Engineer: The target is ribosomal silencing factor RsfS from Bacillota: MENVKLDLVKKMIDEKKGENISVYDVSTTSPICSFIVIATIMNGRQGKAIADELQIIQEKLNERVKHLEGTEKDNWILIDLGDIIVHLFTQEERNRVNLDELIERVHKND
The starting nanobody, numbered sequentially like the target, is: DVQLVESGGGLVQPGGSLRLSCAASESISSILLMAWYRQGPGEQRELVAVIYLTGVTFYADSVKGRFTISRDNAKNMVYLLMSNLRPEDTAVYYCNRLPRGPWGQGTQVTVSS

This is the structural model for those sequences.
């Protein structure tokens, strides 16, 4: 199954050295949001660089970033691209919050 | 600075129900992610439920099927409907805006016979 926007988002995160990219298909539980993407960043500056590139992707699709939470000083950045929501965590914060586990238990092949 | 005030806790018998409320001092209609945490005696605070602005929800395994998180953006309220309560659900429950919301004072839920 192909999703051009999702592929672009994953590719950009990878190109900016984001790691451990997890993708959760939530389209069966929401008419608006199709995917939640979680990736590991080294620091907030890398996270902000990724968020800026995601904004460019969104603009090329004639859409806007609907919500952005976090700055280059933060260890958790949250980006709402509409049908895709992106969480960028430092490894330590990703482990502490453990959102992956909540999502995996719900959406592992419904 | 948004303030979050939890309420609705209390003493309830096993199998009972409670509805927790979280009132925000400012609009939550632009807050993408709201959550409930809980902290039992001598335990670390744990994530119980999350709700996205889009309506997507997730639950910890220990409460799935028994708890329902919801939000009413027009009223600046987040709710946690808890049913079939067990003694293990005894905790202080906290509402929070993620990723970097302030913590409220919490509301105590005690489940005992």
């Amino acid at each position: 199954m192909e999703n051009v926007k999702l592929d672009l988002v994953k590719k950009m995160i990878d190109e900016k050295k984001g790691e451990n990219i997890s993708v959760y298909d939530v389209s069966t539980t929401s008419p608006i949001c199709s995917f939640i993407v979680i990736a590991t960043i080294m620091n907030g500056r890398q996270g902000k660089a990724i968020a800026d590139e995601l904004q460019i992707i969104q603009e090329k699709l004639n859409e806007r970033v609907k919500h952005l939470e976090g700055t280059e000083k933060d260890n958790w950045i949250l980006i709402d691209l509409g049908d895709i929501i992106v969480h960028l965590f430092t490894q330590e914060e990703r482990n502490r919050v453990n959102l992956d586990e909540l999502i995996e238990r719900v959406h592992k092949n419904d | 600075d948004v303030q979050l005030v939890e309420s609705g806790g209390g003493l309830v018998q096993p199998g009972g129900s409670l509805r927790l409320s979280c009132a925000a001092s400012e609009s939550i209609s632009s807050i993408l992610l709201m959550a409930w945490y809980r902290q039992g005696p001598g335990e670390q605070r744990e994530l119980v439920a999350v709700i996205y602005l889009t309506g997507v929800t997730f639950y910890a395994d220990s409460v799935k099927g028994r708890f329902t998180i919801s939000r009413d953006n027009a009223k600046n309220m987040v709710y946690l409907l808890m049913s079939n309560l067990r003694p293990e659900d005894t905790a202080v429950y906290y509402c929070n805006r993620l990723p970097r919301g302030p913590w409220g004072q919490g509301t105590q839920v005690t489940v005992s016979s």

Analyst: All structures and binding outcomes here are computed predictions, not measurements.

Engineer: Is the binder mutant S30R/F58Y worth synthesizing if my goal is tighter binding?

Analyst: No, it is predicted to bind far worse. In the starting binder, CDR1 Ser30 makes a backbone hydrogen bond to target His67, while CDR2 Phe58 rests against target Val26, Ile36, Leu102, Ile103 and Val106. The mutant has no reliable placement. A tyrosine hydroxyl may be costly to bury in that greasy patch, but the arginine could also be responsible.

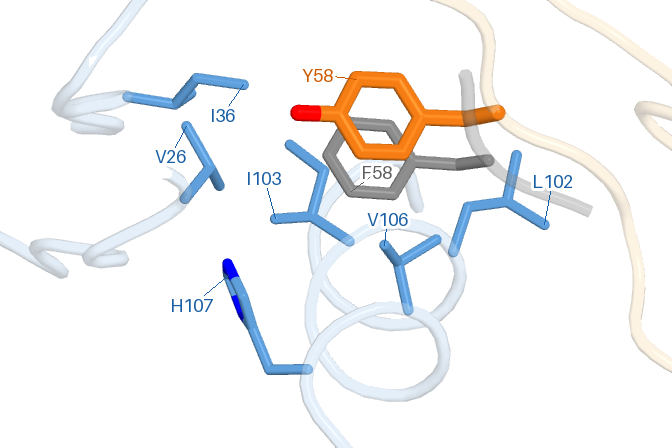
F58Y near target Ile36, Leu102 and Ile103, with the old side chain gray, the new one orange and target residues blue. Only one of the repeated predictions is pictured each time, with dashes for its possible hydrogen bonds; the text goes by what most predictions agree on, which may be fewer bonds.

Engineer: Would Y52F bind less well than the starting design?

Analyst: Yes, far less well, the predictions say. Binder Tyr52, in CDR2, touches target Ile36, Ile85 and His87 and hydrogen-bonds to that histidine. Phenylalanine lacks only the hydroxyl, yet no convincing complex emerges, suggesting that this bond helps anchor the binder.

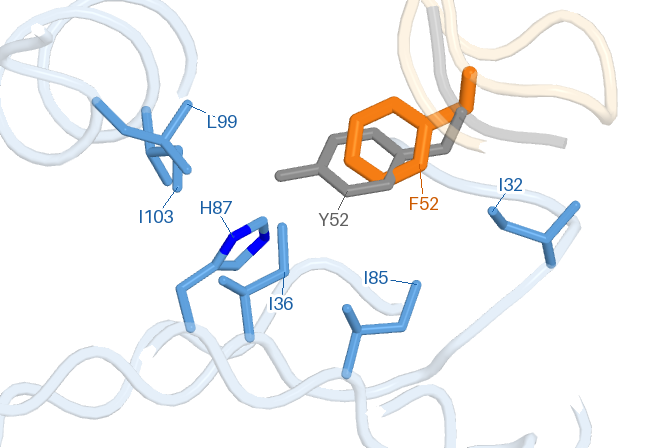
Y52F beside target Ile36, Ile85 and His87.

Engineer: Would binding be better or worse after P99N/R100S?

Analyst: Worse, as modeled. In the binder's CDR3, Pro99 lies against target Glu69, Trp76 and Leu78, and Arg100 forms salt bridges with target Glu69 and Asp74. The new asparagine reaches only Asp74, and the serine finds no lasting partner. Binder Leu98 picks up Glu69 and Leu78, apparently too little to offset the lost packing and charge pairing.

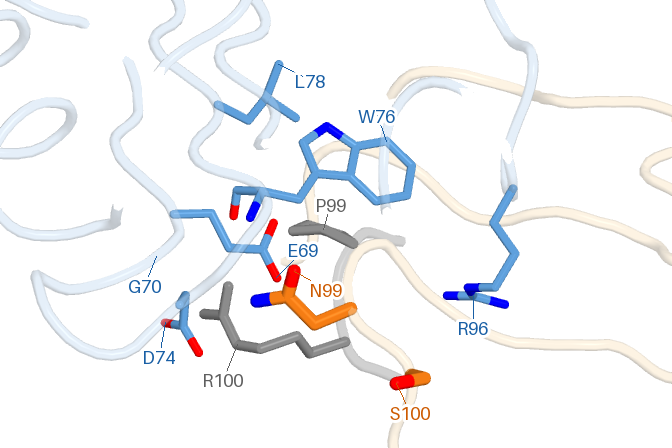
P99N/R100S with target Glu69, Asp74, Trp76 and Leu78.

Engineer: Is T54I/F58Y better, worse or the same as the start?

Analyst: Far worse in predicted binding, with no dependable pose. Binder Thr54, in CDR2, originally meets target Ile32 and Cys33, and isoleucine adds bulk there. Two poor mutants now share F58Y, which casts suspicion on the tyrosine without isolating its effect.

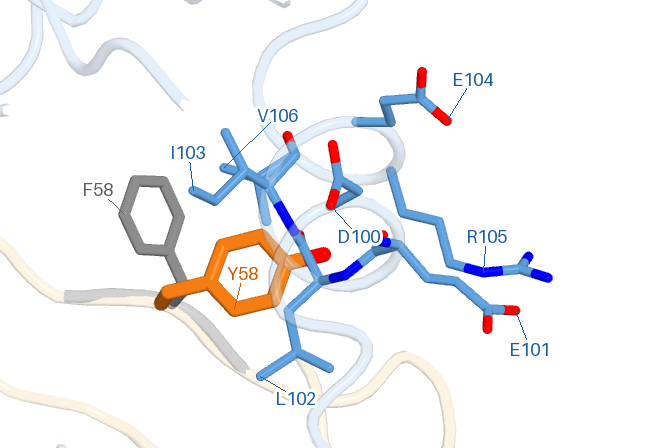
F58Y overlaid on the earlier design's pose, near target Leu102, Ile103 and Val106.

Engineer: How does F58W/L98A fare?

Analyst: It is predicted to fare far worse, and its position on the target is uncertain. Tryptophan may be too large for the space binder Phe58 fills, while alanine trims away the binder Leu98 side chain that touches target Trp76. Either could account for the loss.

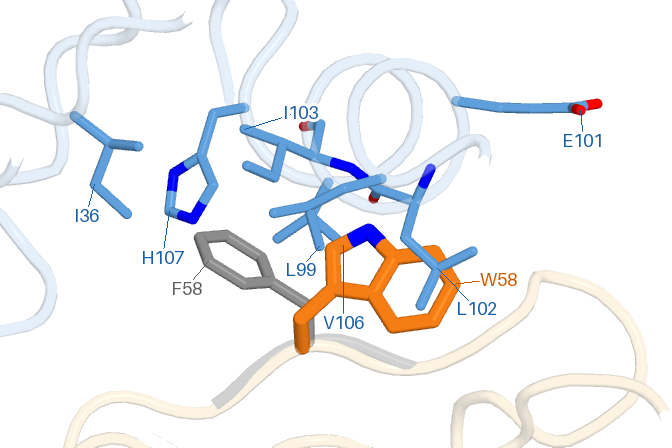
F58W overlaid on the earlier design's pose, near target Ile36, Leu102 and Ile103.

Engineer: Is Y59Q/P99Q worth making for tighter binding?

Analyst: Yes, likely, since predicted binding improves. Binder position 59, in CDR2, only grazes target Leu102 before and after. Binder Gln99 keeps proline's contact with target Trp76 and adds a hydrogen bond to target Glu93, while binder Leu98 takes over target Glu69 and Leu78. The binder's framework Leu47 also gains target Leu99. The new bond plausibly helps, though the substitutions are not separated. This becomes the working design.

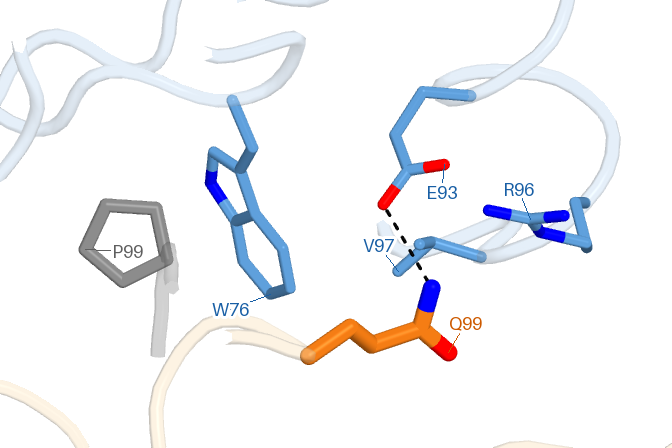
P99Q near target Trp76 and Glu93, with the old binder overlaid on the new pose.

Engineer: Would Y52S/L98I bind less well than that working design?

Analyst: Yes, it is expected to bind far less well, and no trustworthy pose results. Serine removes the binder's Tyr52 ring and is probably too short to reach target His87, consistent with Y52F. Isoleucine's different branching might also disturb the fit of binder position 98 against target Glu69, Trp76 and Leu78.

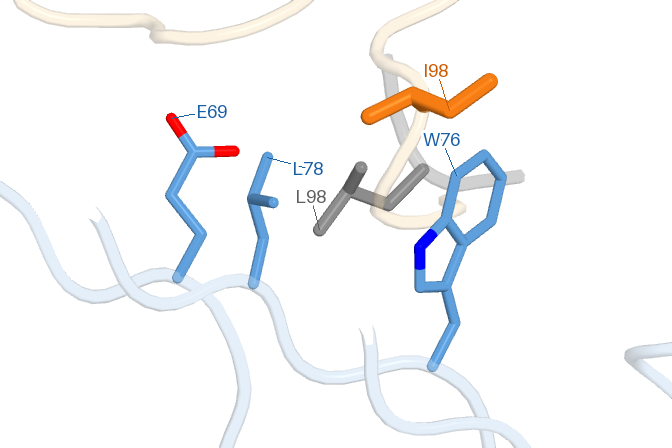
L98I overlaid on the earlier design's pose, beside target Glu69, Trp76 and Leu78.

Engineer: Does binding get better or worse with Q99V?

Analyst: Worse, by prediction. Valine still touches target Trp76 but cannot make glutamine's hydrogen bond to target Glu93, and binder Leu32 loses target Ile85. This lone substitution suggests that glutamine's reach and polar tip matter.

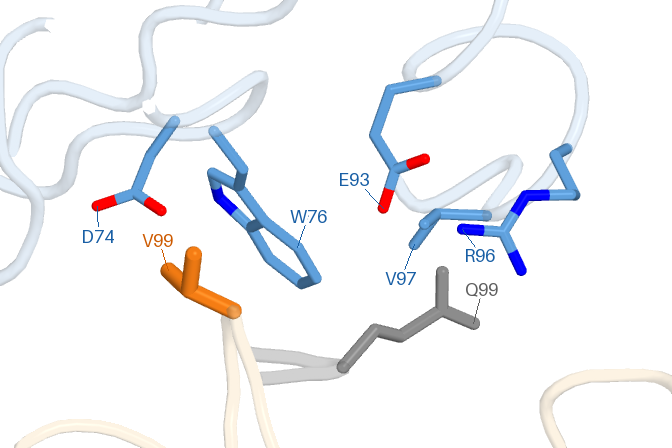
Q99V with target Trp76, Glu93 and Val97.

Engineer: Is F58V/Q59L better, worse or the same?

Analyst: Worse in the modeled complex. Binder Val58 keeps target Leu102 and Ile103 but loses Ile36, while binder Leu59 merely brushes target Leu102 and Val106. Binder Leu47 and Val50 also lose target Leu99, and binder Val56 loses target Ser30. Valine may underfill the hydrophobic patch and loosen its surroundings, although Q59L could contribute.

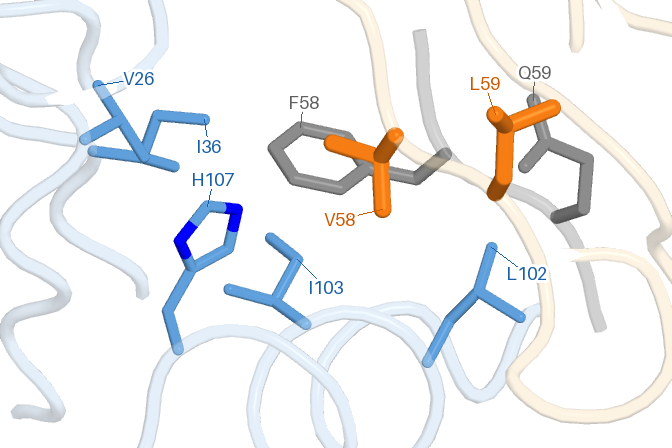
F58V/Q59L with target Ile36, Leu102 and Ile103.

Engineer: How does L53N/L98M fare against the working design?

Analyst: About equally in the predictions, so it is not kept. Binder position 53, in CDR2, has no persistent contact as either residue. Binder Met98 retains leucine's target partners, Glu69, Trp76 and Leu78, and adds Ile77, while binder Phe58 gains target Val106. Flexible methionine seems to fit, but the extra contacts bring no clear benefit.

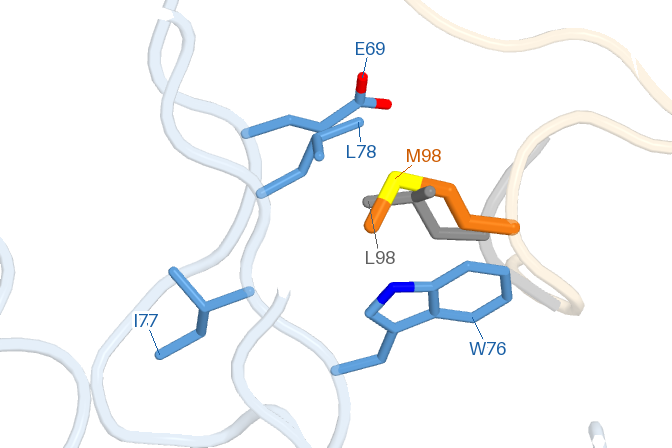
L98M beside target Glu69, Trp76, Ile77 and Leu78.

Engineer: Is L32V worth synthesizing?

Analyst: Yes, likely worth it, as computed binding is better. In the working design, CDR1 Leu32 touches target Leu78, Asp80 and Ile85 and makes a backbone hydrogen bond to target Glu69. Valine keeps the bond and trades Ile85 for packing against target His67 and Glu69. Binder Thr54 and Phe58 also gain target Ile32 and Val106, respectively. The shorter side chain may let the loop settle closer to the target's strands. L32V is carried forward.

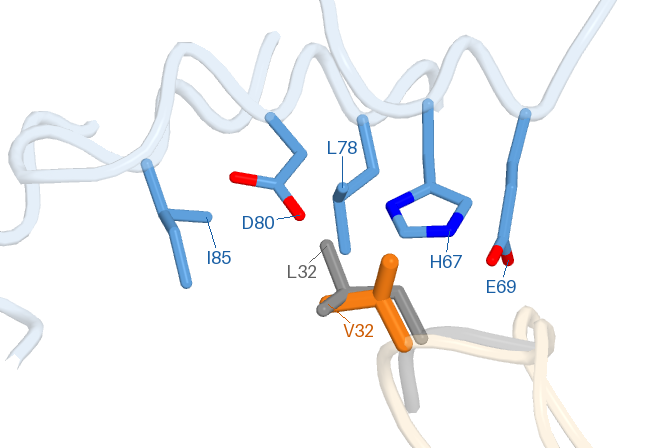
L32V with target His67, Glu69, Leu78, Asp80 and Ile85.

Engineer: Would V56F bind less well than this new working design?

Analyst: No, it is predicted to bind about as well. Binder Val56, in CDR2, touches target Ser30, and phenylalanine extends to target Cys33 and Ile36 too. There seems to be room for a ring, but the contacts do not explain why it gains nothing. Valine stays.

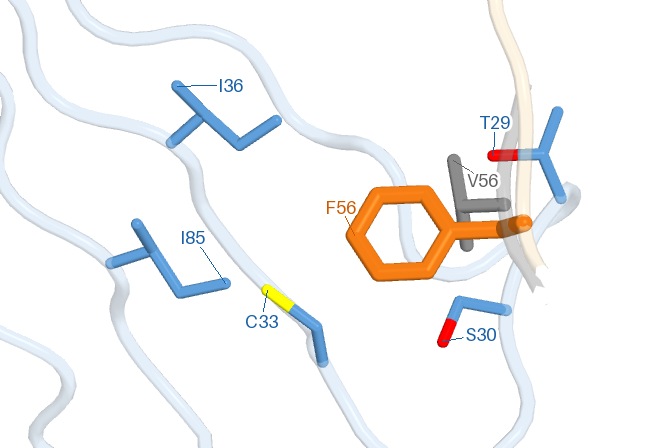
V56F near target Ser30, Cys33 and Ile36.

Engineer: Would the binder do better or worse after I31V?

Analyst: Neither; expected binding is similar, and Ile31 stays. Both side chains at this CDR1 position only skim target Glu69, so dropping a methyl group probably matters little. Binder Lys64 is no longer close to the similarly charged target Arg105, without evident benefit.

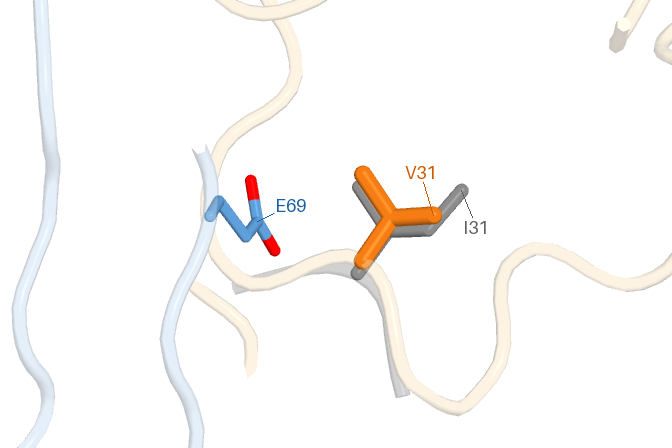
I31V beside target Glu69.

Engineer: Is S30N/L98D better, worse or the same?

Analyst: Better, as predicted, and it becomes the working design. Binder position 30 stays at the fringe of target His67 and Glu69. Binder Asp98 keeps leucine's contacts with target Trp76 and Leu78 but puts a negative charge near Glu69, which would ordinarily be unfavorable.

Changes elsewhere may compensate. Binder Gln99 gains target Glu69, and binder Arg100 settles against target Trp76 and forms a salt bridge with target Glu93. Binder Lys64 no longer sits near target Arg105, although binder Leu33 and Thr54 lose target Leu78 and Ile32, respectively. A rearranged CDR3 is a plausible explanation, but neither substitution can take sole credit.

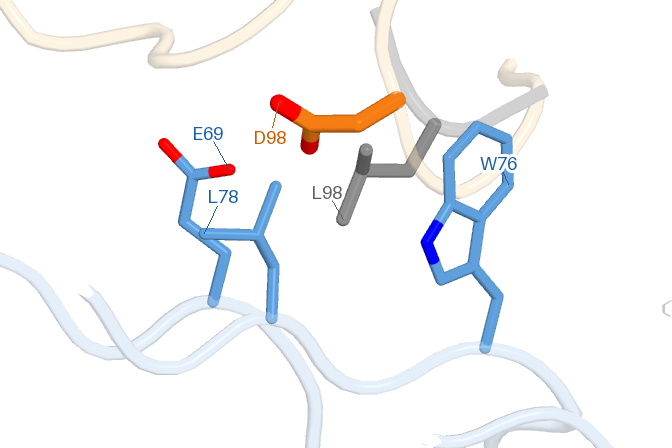
L98D with target Glu69, Trp76 and Leu78.

Engineer: Briefly, how does N30H/D98W fare?

Analyst: Far worse, according to the predictions. Binder His30 remains peripheral. Binder Trp98 hydrogen-bonds to target Glu69 and touches Trp76, but gives up Leu78. Binder Val32 and Leu33 gain target Asp80 and Leu78, whereas binder Leu47, Val50 and Gln99 lose target Leu99, Leu102 and Glu69, respectively. The bulky ring may shift the binder off the hydrophobic patch, though its effect is not isolated.

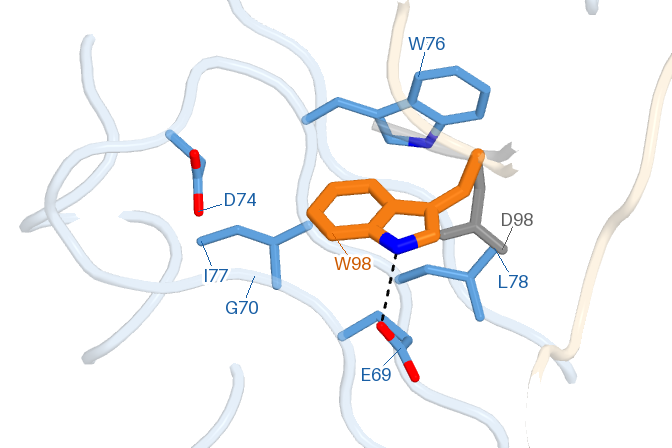
D98W with target Glu69, Trp76 and Leu78.

Engineer: Is V50E/D98L worth making if I want tighter binding?

Analyst: No, it is computed to bind far worse, with no credible bound arrangement. Binder Val50, in CDR2, nestles against target Leu99 and Leu102, where glutamate would probably bury a charge. Leucine at binder position 98 is compatible with earlier designs, so V50E is the likelier cause, although losing Asp98 may add to it.

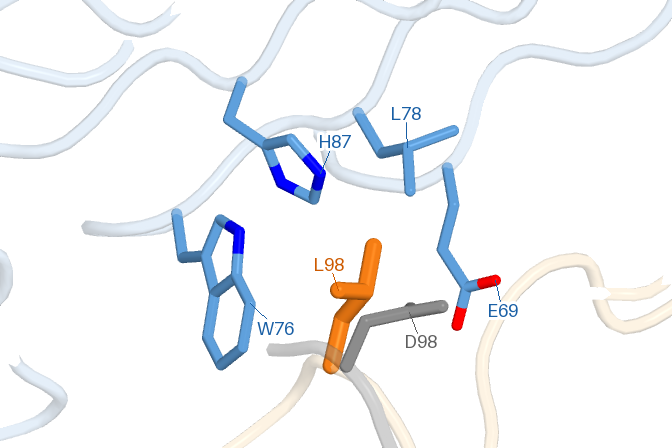
D98L overlaid on the earlier design's pose, near target Glu69, Trp76 and Leu78.

Engineer: Would Q99L bind less well than the working design?

Analyst: Yes, far less well in the model. Binder Gln99 now lies against target Glu69, Gly70 and Trp76 and hydrogen-bonds to the Gly70 backbone. Leucine instead meets target Trp76 and Val97, with a backbone hydrogen bond to target Arg96. Binder Thr54 gains target Cys33 and binder Arg100 pairs with target Asp74, but binder Val32 loses its bond and packing with Glu69, and binder Leu33 loses Trp76. As with Q99V, removing the amide seems to unsettle CDR1 too.

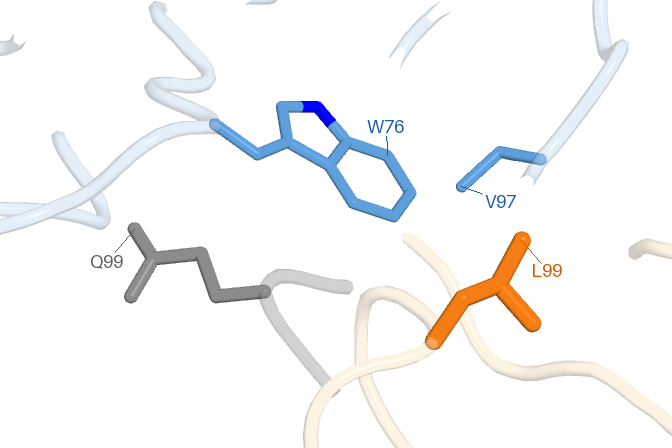
Q99L near target Trp76 and Val97, with the old binder overlaid on the new pose.

Engineer: Which design is best overall?

Analyst: The working design, carrying S30N/L32V/Y59Q/L98D/P99Q, is predicted to bind far better than the start, with a confidently modeled interface. Its sequence is: DVQLVESGGGLVQPGGSLRLSCAASESISNIVLMAWYRQGPGEQRELVAVIYLTGVTFQADSVKGRFTISRDNAKNMVYLLMSNLRPEDTAVYYCNRDQRGPWGQGTQVTVSS

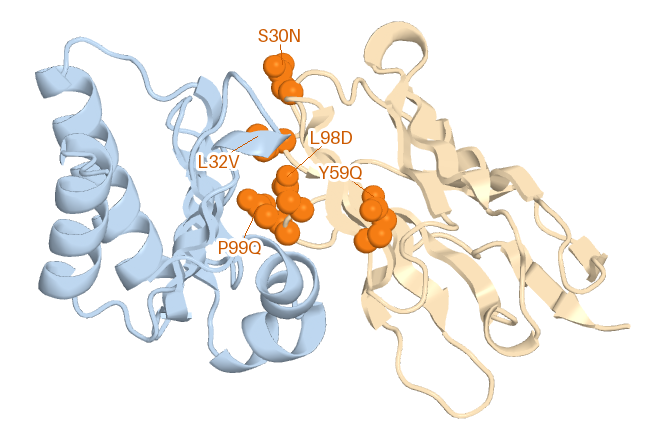
The whole final complex, with the target pale blue, the binder pale orange and side chains that differ from the start as orange spheres.

Engineer: What does this target want from a binder?

Analyst: The predictions favor well-fitted nonpolar side chains against the target's helical patch at Leu99, Leu102 and Ile103, supplied by binder Leu47, Val50 and Phe58. They favor tyrosine at binder position 52, whose hydroxyl reaches target His87, and compact valine at 32, with its backbone bonded to target Glu69.

In the binder's CDR3, they favor glutamine at 99, which can both touch target Trp76 and hydrogen-bond nearby, with Arg97 and Arg100 pairing with target Glu69 and Glu93. Binder position 98 accepts leucine or methionine, and aspartate is favored together with Asn30. Binder positions 31 and 56 tolerate the substitutions tried without gain.

The clearest things to avoid in the binder are removing the Tyr52 hydroxyl and replacing Gln99 with a nonpolar residue. Paired substitutions also argue, less firmly, against a charge at 50, a larger, smaller or more polar residue at 58, tryptophan at 98 and the loss of Arg100.